A helical binder faces a problem of mixed chemistry on this bacterial Uma2 family endonuclease, of which the sequence here may be a single domain. The site spans a helix, neighbouring strands and their loops, where hydrophobic side chains lie among charged groups and polar backbone. Covering nonpolar surface is favorable, but any polar group buried along with it needs a partner to replace the water it loses.

The target sequence is: MAETQVEVKRMTLEEVKQLNPDEQPGELVRGVFVPMSRPTIKHGFVAAKVVFLLMRYLERNPIGQVICNDAGFVLEQQIGTLRGPDVSVILNERIPAEGLPDDWWEGAPDLAVEIVSRTQNAHELARKALDYLQAGTKMVWVVDPESKTVAVYTPPNQIRILCEDEVLDGGDVLPGFQIKVGDLFK

The starting minibinder, with two helices and 66 residues, is: DSDDRRAIFLIIFFLQLQLAEAESRLERALERADDDERRREIREMLRRIERIQEMLDRLEDQIRRQ

Backbone model:
Amino acid sequence: MAETQVEVKRMTLEEVKQLNPDEQPGELVRGVFVPMSRPTIKHGFVAAKVVFLLMRYLERNPIGQVICNDAGFVLEQQIGTLRGPDVSVILNERIPAEGLPDDWWEGAPDLAVEIVSRTQNAHELARKALDYLQAGTKMVWVVDPESKTVAVYTPPNQIRILCEDEVLDGGDVLPGFQIKVGDLFK
Amino acid sequence: DSDDRRAIFLIIFFLQLQLAEAESRLERALERADDDERRREIREMLRRIERIQEMLDRLEDQIRRQ
């Protein structure tokens, strides 16, 4: 009854791959299947803006690929962790000569972008960010549409919280990428 | 009040990230611990982290109700 809804549903990566994602969307977190909810229109609007601004930069600076639509990244193989960041970038030096696979990515993105939703609290988001960082992600952006801010985390200990009038800088991951934070929300 | 809320979620996110990193290190240390005194010490540190995580969860909930 209530226990089955709260009870941990353990699965392997192989079992998750056999699911119909249209019927059972979700992530795998250290072997536990976590269902995903449908995002809001505002969440989707901001995600689209992030994708557009990254693609605009990459058109002129073709050093990587932008991925969205919660595409799967396998962050840990043995027990199994599969995450779908809202937006991500994989740098070309990590992409095989045959291009992007028609499959989940084995490893972490170089940049992971998470857009804050009303259904996800800071604790849950922090665990996602830690999963990316422990798997090798070089930079994490946390975009908050409600406060119109961005947190930029660069390991090991750099964090910046940027307001609308401030510049989001791609650092060493996306050299020369610079946009005004407010442009993400209009 | 609403100005104070603008970045508070992201500050809480950063603190939760630091706590999650510390929790992860301590859990690994607990697995490697070879005496009861050390295990008790590590478990106490984990309990302190959990209490802080819970306080931050409650603070976030309060802010979101605004």

Every structure and outcome here is a model's prediction, presumably a reasonable guess, and none has been measured. Each candidate is made from the working design, the best so far, and compared with it. Mutations always refer to the binder.

## Candidate 1: position 21

With p.Glu21Asp, in the first helix, predicted binding is greatly reduced. Both side chains rest against target Leu130, but on the second helix Asp57 loses its packing against target His123, and Glu60 against target Ala122. Aspartate holds its charge closer to the backbone and favors helices less, which may unsettle the fit. The starting design is retained.

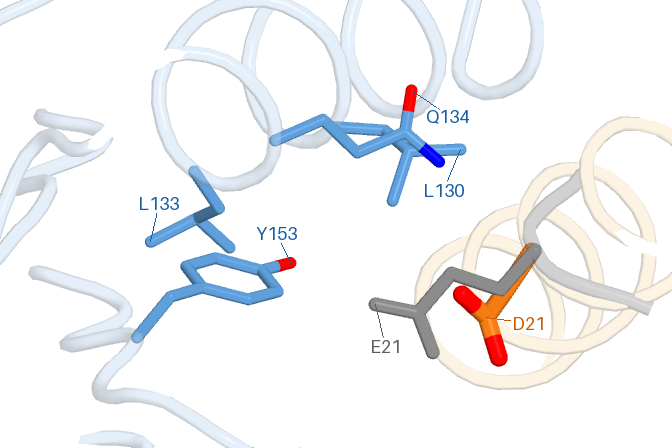
The p.Glu21Asp site with target Leu130, Leu133, Gln134 and Tyr153, showing the old side chain in gray, the new in orange and target residues in blue. Each close-up shows one of several predicted models, with close polar atoms joined by dashes; the description keeps to bonds found in a majority of the models.

## Candidate 2: positions 21 and 24

The pair p.Glu21Leu and p.Ser24Thr comes out far behind in the prediction. Previously Glu21 meets target Leu130 and Ser24 hydrogen-bonds to target Gln134. The mutant cannot be placed reliably, so there are no new contacts to explain the result or apportion blame. Neither mutation is kept.

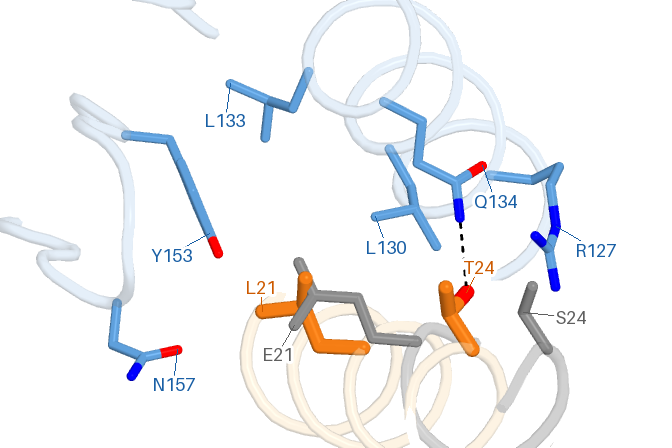
The p.Glu21Leu and p.Ser24Thr sites with target Arg127, Leu130, Leu133 and Gln134.

## Candidate 3: positions 9 and 64

Combining p.Phe9Met and p.Arg64Glu leaves predicted binding essentially unchanged. Phe9 gives up target Val116, Asn121, Ala122 and Leu125, and Arg64, on the second helix, gives up a hydrogen bond to the target Arg118 backbone. Neither replacement finds a lasting partner. A new salt bridge from binder Glu27 to target Arg30 may compensate, though the contacts hardly explain such tolerance. The pair is not adopted.

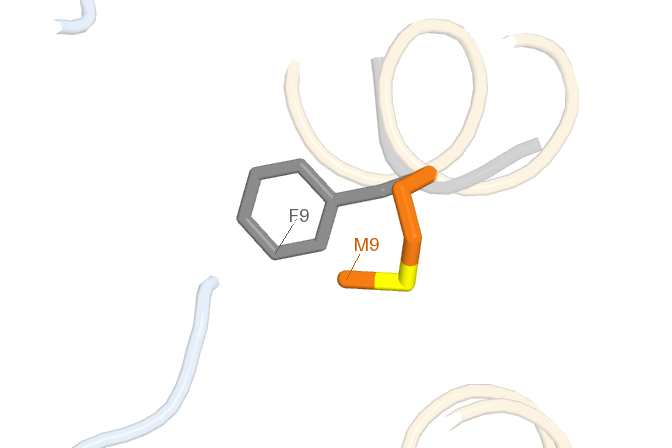
The p.Phe9Met site, with the old binder laid onto the new pose and no target residue near enough to draw.

## Candidate 4: position 10

After p.Leu10Gln, the modelled interaction gets much stronger. Leucine lies against target Val142, Thr149, Val150, Ala151 and Ile161, whereas glutamine hydrogen-bonds to the backbone of target Ile159 and Ile161 and leans on Arg160. Binder Arg6 and Gln18 gain hydrogen bonds to the target backbone at Ile161 and Asn157, respectively, and binder Leu17 reaches target Gln158.

An amide can both donate and accept hydrogen bonds, so it probably satisfies an exposed strand edge as leucine cannot, fixing the helix in a somewhat different position. This becomes the working design.

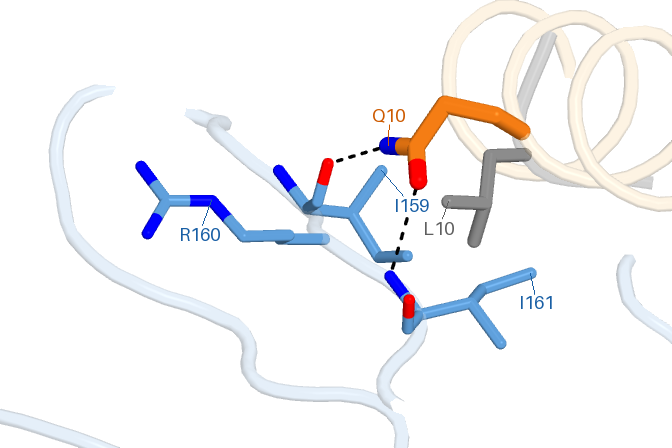
The p.Leu10Gln site with target Ile159, Arg160 and Ile161, the old binder laid onto the new pose.

## Candidate 5: positions 13 and 57

Together, p.Phe13Tyr and p.Asp57Glu are predicted to diminish binding. Tyrosine keeps the phenylalanine's contacts with target Ala122, Leu125, Ile159 and Ile161 and adds Ala151. Glutamate still hydrogen-bonds to target His123 but no longer to Asn121, and binder Leu17 leaves target Gln158. Either a hydroxyl in nonpolar surroundings or an overlong acid could be responsible. Both are discarded.

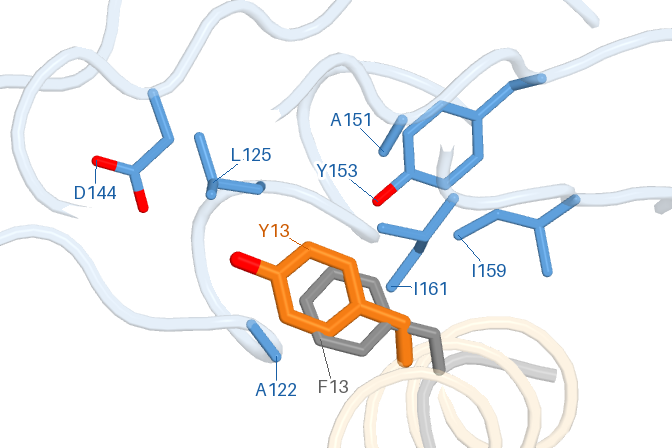
The p.Phe13Tyr site with target Ala122, Leu125, Ala151, Ile159 and Ile161.

## Candidate 6: position 27

On its own, p.Glu27Gln is predicted to be harmless. Glutamate only grazes target Arg30, in a loop, and glutamine makes no consistent contact. The charge seems to contribute little in this pose, and the working design keeps Glu27.

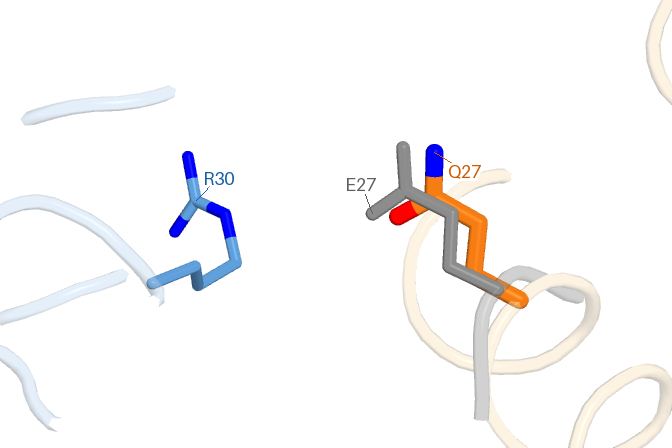
The p.Glu27Gln site with target Arg30.

## Candidate 7: position 57

Predicted binding is reduced by p.Asp57Gln. Aspartate hydrogen-bonds to target Asn121 and His123, at the start of the target helix, while glutamine engages only Asn121. Binder Leu17 again loses target Gln158. Both longer replacements at position 57 drop a hydrogen-bond partner, suggesting that aspartate's short reach suits this spot. Asp57 stays.

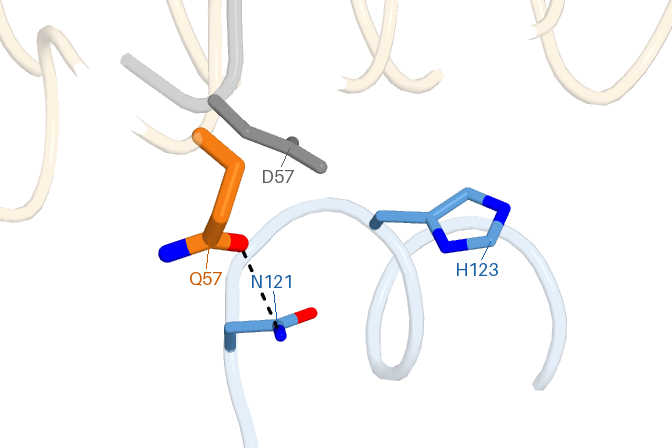
The p.Asp57Gln site with target Asn121 and His123.

## Candidate 8: position 16

The mutation p.Gln16His comes out behind in the prediction. Histidine lies against target Ala122 and His123, just as glutamine does. Elsewhere, binder Phe13 gains target Ala151, but Leu17 loses target Ala126 and Gln158, and Gln18 loses its bond to the target Asn157 backbone. The rigid ring may displace the helix slightly, and it is not carried forward.

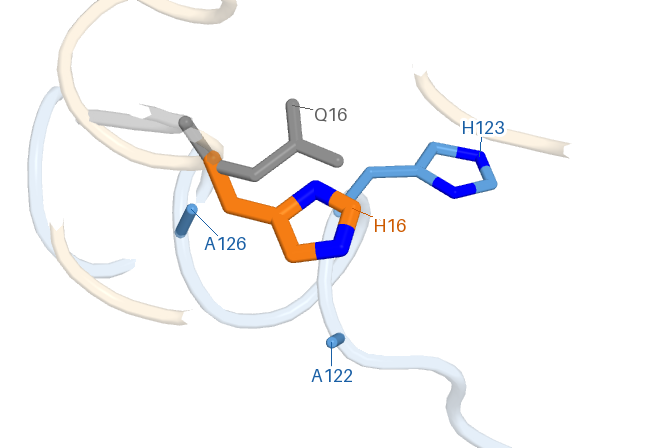
The p.Gln16His site with target Ala122, His123 and Ala126.

## Candidate 9: positions 17 and 64

With p.Leu17Phe and p.Arg64Tyr, the modelled interaction gets weaker. Phenylalanine retains leucine's contacts with target Ala126, Tyr153 and Asn157 through Ile159, and adds Leu130 and Leu133. Arg64 only brushes target Gln120, and tyrosine finds no stable partner. Binder Gln10 gains packing against target Ile161 but loses Arg160 and its bond to the Ile159 backbone. That loss may outweigh the added hydrophobic contact, although neither mutation can be singled out. The pair is dropped.

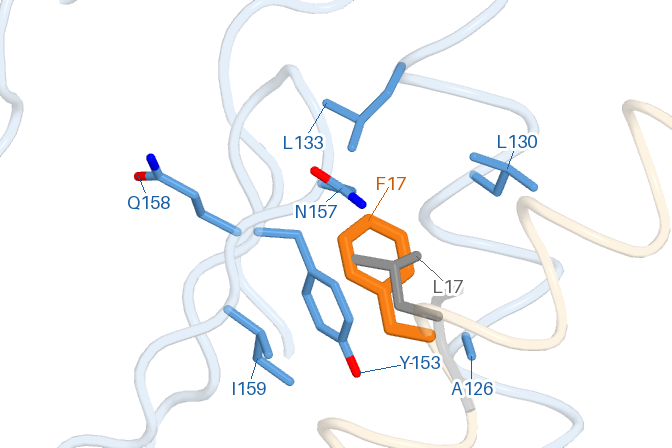
The p.Leu17Phe site with target Ala126, Leu130, Leu133, Tyr153 and Ile159.

## Candidate 10: positions 13 and 53

Introducing p.Phe13Glu with p.Gln53Phe is predicted to be very harmful. Glutamate hydrogen-bonds to target Tyr153 and stays beside Ile159 and Ile161, but abandons Ala122 and Leu125. On the second helix, Phe53 touches target His123 without glutamine's hydrogen bond. Binder Glu23 gains a bond to His123, while Gln16 loses target Ala122 and His123. Placing a charge among hydrophobic residues is a plausible cost, though it is not tested alone. Neither change survives.

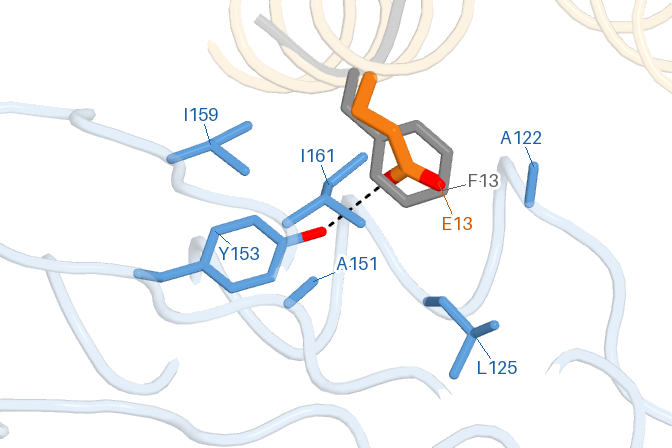
The p.Phe13Glu site with target Ala122, Leu125, Tyr153, Ile159 and Ile161.

## Candidate 11: positions 6 and 27

Predicted binding is about the same with p.Arg6Lys and p.Glu27Gln. Lysine preserves arginine's salt bridge to target Glu166 and its contact with Cys163, but not the hydrogen bond to the Ile161 backbone. Position 27 again loses its faint contact with target Arg30. A positive charge may be sufficient at position 6. The working design stands.

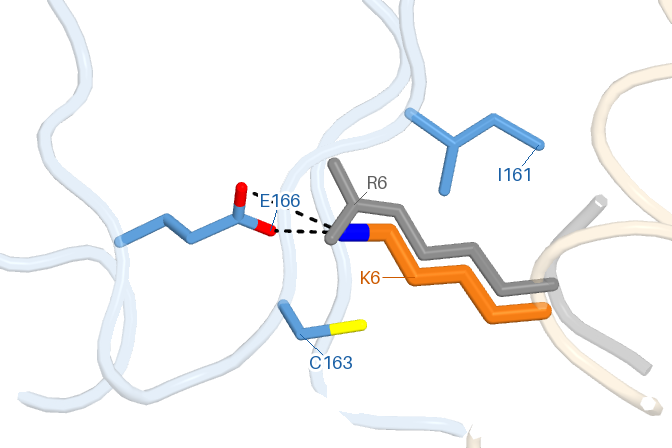
The p.Arg6Lys site with target Ile161, Cys163 and Glu166.

## Candidate 12: positions 17 and 20

The combination of p.Leu17Phe and p.Ala20Lys is predicted to diminish binding sharply. Phenylalanine reaches target Leu130 and Leu133 but leaves Gln158 and Ile159. Where alanine sits against target Ala126 and Arg127, lysine also touches Leu130 and brings its positive charge close to Arg127. Binder Arg64 gains a salt bridge to target Glu146, but Arg6 loses its bonds to target Ile161 and Glu166, and Gln10 its bond to Ile159. Repulsion and crowding plausibly shift the helix. The pair is set aside.

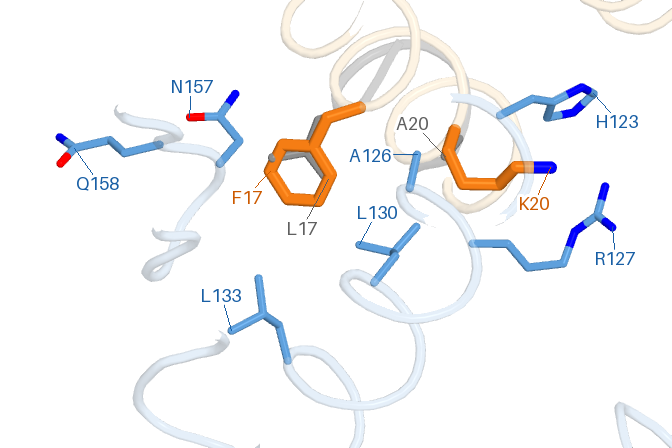
The p.Leu17Phe and p.Ala20Lys sites with target Ala126, Arg127, Leu130 and Leu133.

## Candidate 13: position 40

The prediction is indifferent to p.Arg40Ala. Neither side chain at this second-helix position makes persistent contact with the target, and alanine suits a helix, so little effect is expected. Arg40 is retained.

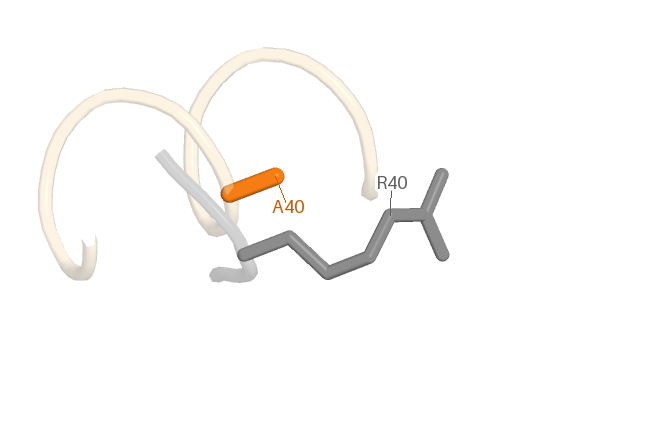
The p.Arg40Ala site, with no target residue near enough to draw.

## Candidate 14: positions 17 and 60

When p.Leu17Phe accompanies p.Glu60Asn, predicted binding is improved. The ring trades target Ala126 and Gln158 for Ala129, Leu130 and Leu133 while keeping Tyr153, Asn157 and Ile159, thus bridging helix and strands. Glu60 touches target Asn121 and hydrogen-bonds to the Ala122 backbone, whereas asparagine simply rests against Ala122. Binder Phe9 gains target Ser147 and Thr149, and Arg6 exchanges its hydrogen bond to target Ile161 for packing.

Unlike in the earlier Phe17 candidates, Gln10 keeps its bond to target Ile159. The shorter residue at position 60 may let the ring settle without disturbing that bond, but neither mutation is tested alone. Both enter the working design.

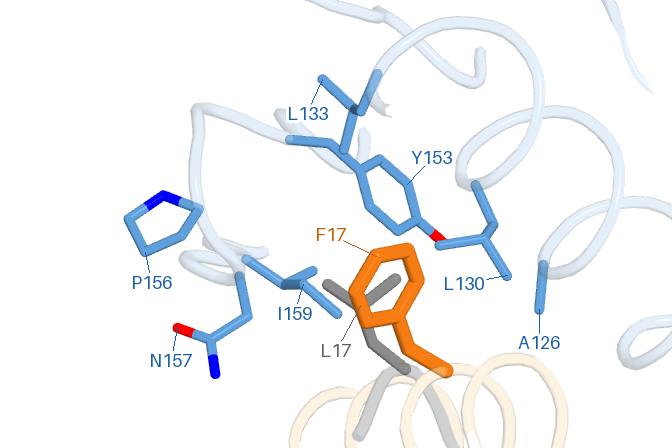
The p.Leu17Phe site with target Leu130, Leu133, Tyr153, Asn157 and Ile159.

## Candidate 15: positions 17 and 24

With p.Phe17Met and p.Ser24Thr, predicted binding is greatly reduced. Methionine keeps target Leu130, Tyr153 and Asn157 but loses Ala129, Leu133 and Ile159. Serine only skims the target helix, whereas threonine hydrogen-bonds to target Arg127. Binder Glu27 loses its salt bridge to that arginine, and Ala20 loses target Ala126, while Glu21 gains a bond to target Asn157. Poorer hydrophobic filling is one likely cause, but threonine, also present in candidate 2, may contribute. Neither is adopted.

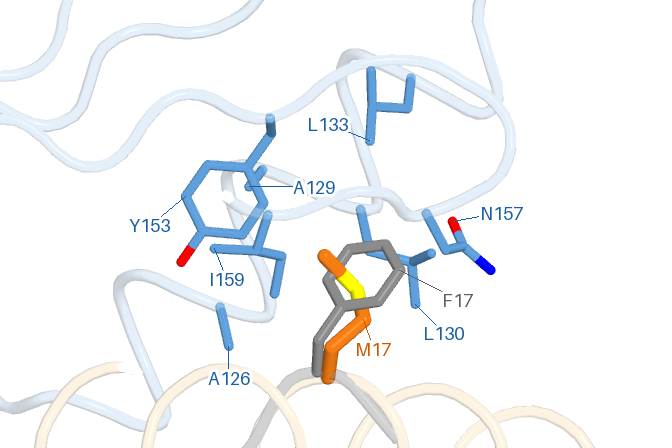
The p.Phe17Met site with target Ala129, Leu130, Leu133, Tyr153 and Ile159.

## Candidate 16: position 64

Alone, p.Arg64Tyr makes the modelled interaction much weaker. In the working design, Arg64 forms a salt bridge with target Asp144 and lies against Glu146. Tyrosine hydrogen-bonds to target Asp144 and Ser147 but supplies no countercharge. Binder Phe9 loses target Ser147 and Thr149, and Arg6 loses Ile161, although Glu31 gains target Ile79. The charge probably matters once it faces this acidic patch, which would fit the tolerance of glutamate in candidate 3, where arginine had no such salt bridge to lose. Arg64 stays.

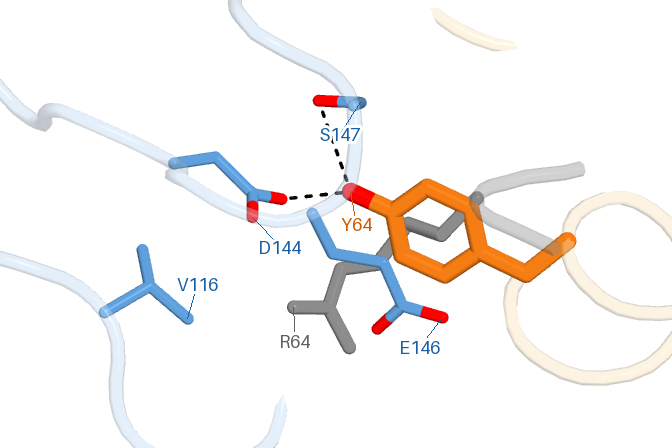
The p.Arg64Tyr site with target Val116, Asp144, Glu146 and Ser147.

## What the target asks of a binder

The best design overall is candidate 14, carrying p.Leu10Gln, p.Leu17Phe and p.Glu60Asn. It comes out far ahead of the start in the prediction, and its interface is modelled with confidence.

Its sequence is: DSDDRRAIFQIIFFLQFQLAEAESRLERALERADDDERRREIREMLRRIERIQEMLDRLNDQIRRQ

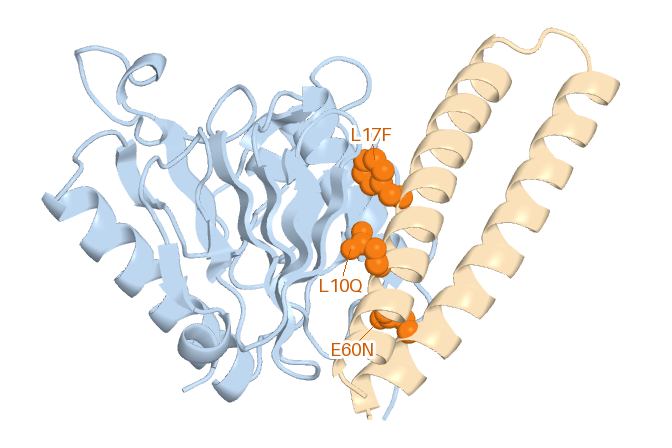
The final complex, with the target pale blue, the binder pale orange and side chains that differ from the start as orange spheres.

The predictions favor a hydrophobic center flanked by well-placed polar groups. The clearest preference is for glutamine at binder position 10, bonding to the target backbone at Ile159 and Ile161. Beside it, Phe9 and Phe13 cover the target strands, and Phe17, favored in company with Asn60, fills the space between target Leu130, Leu133 and Tyr153. Along the target helix, the favored arrangement has a flexible Gln16, a small Ala20, Glu21 against target Leu130, and a short Asp57 bonding around target His123. Positive charges at binder positions 6 and 64 complement target Glu166 and Asp144, while positions 27 and 40 appear tolerant where tested.

The predictions disfavor shortening Glu21, or placing histidine at 16, glutamine at 57 or tyrosine at 64. Less certainly, because these changes occur only in pairs, they argue against polar groups at 13, methionine at 17, threonine at 24, and a bulky cation at 20 facing target Arg127.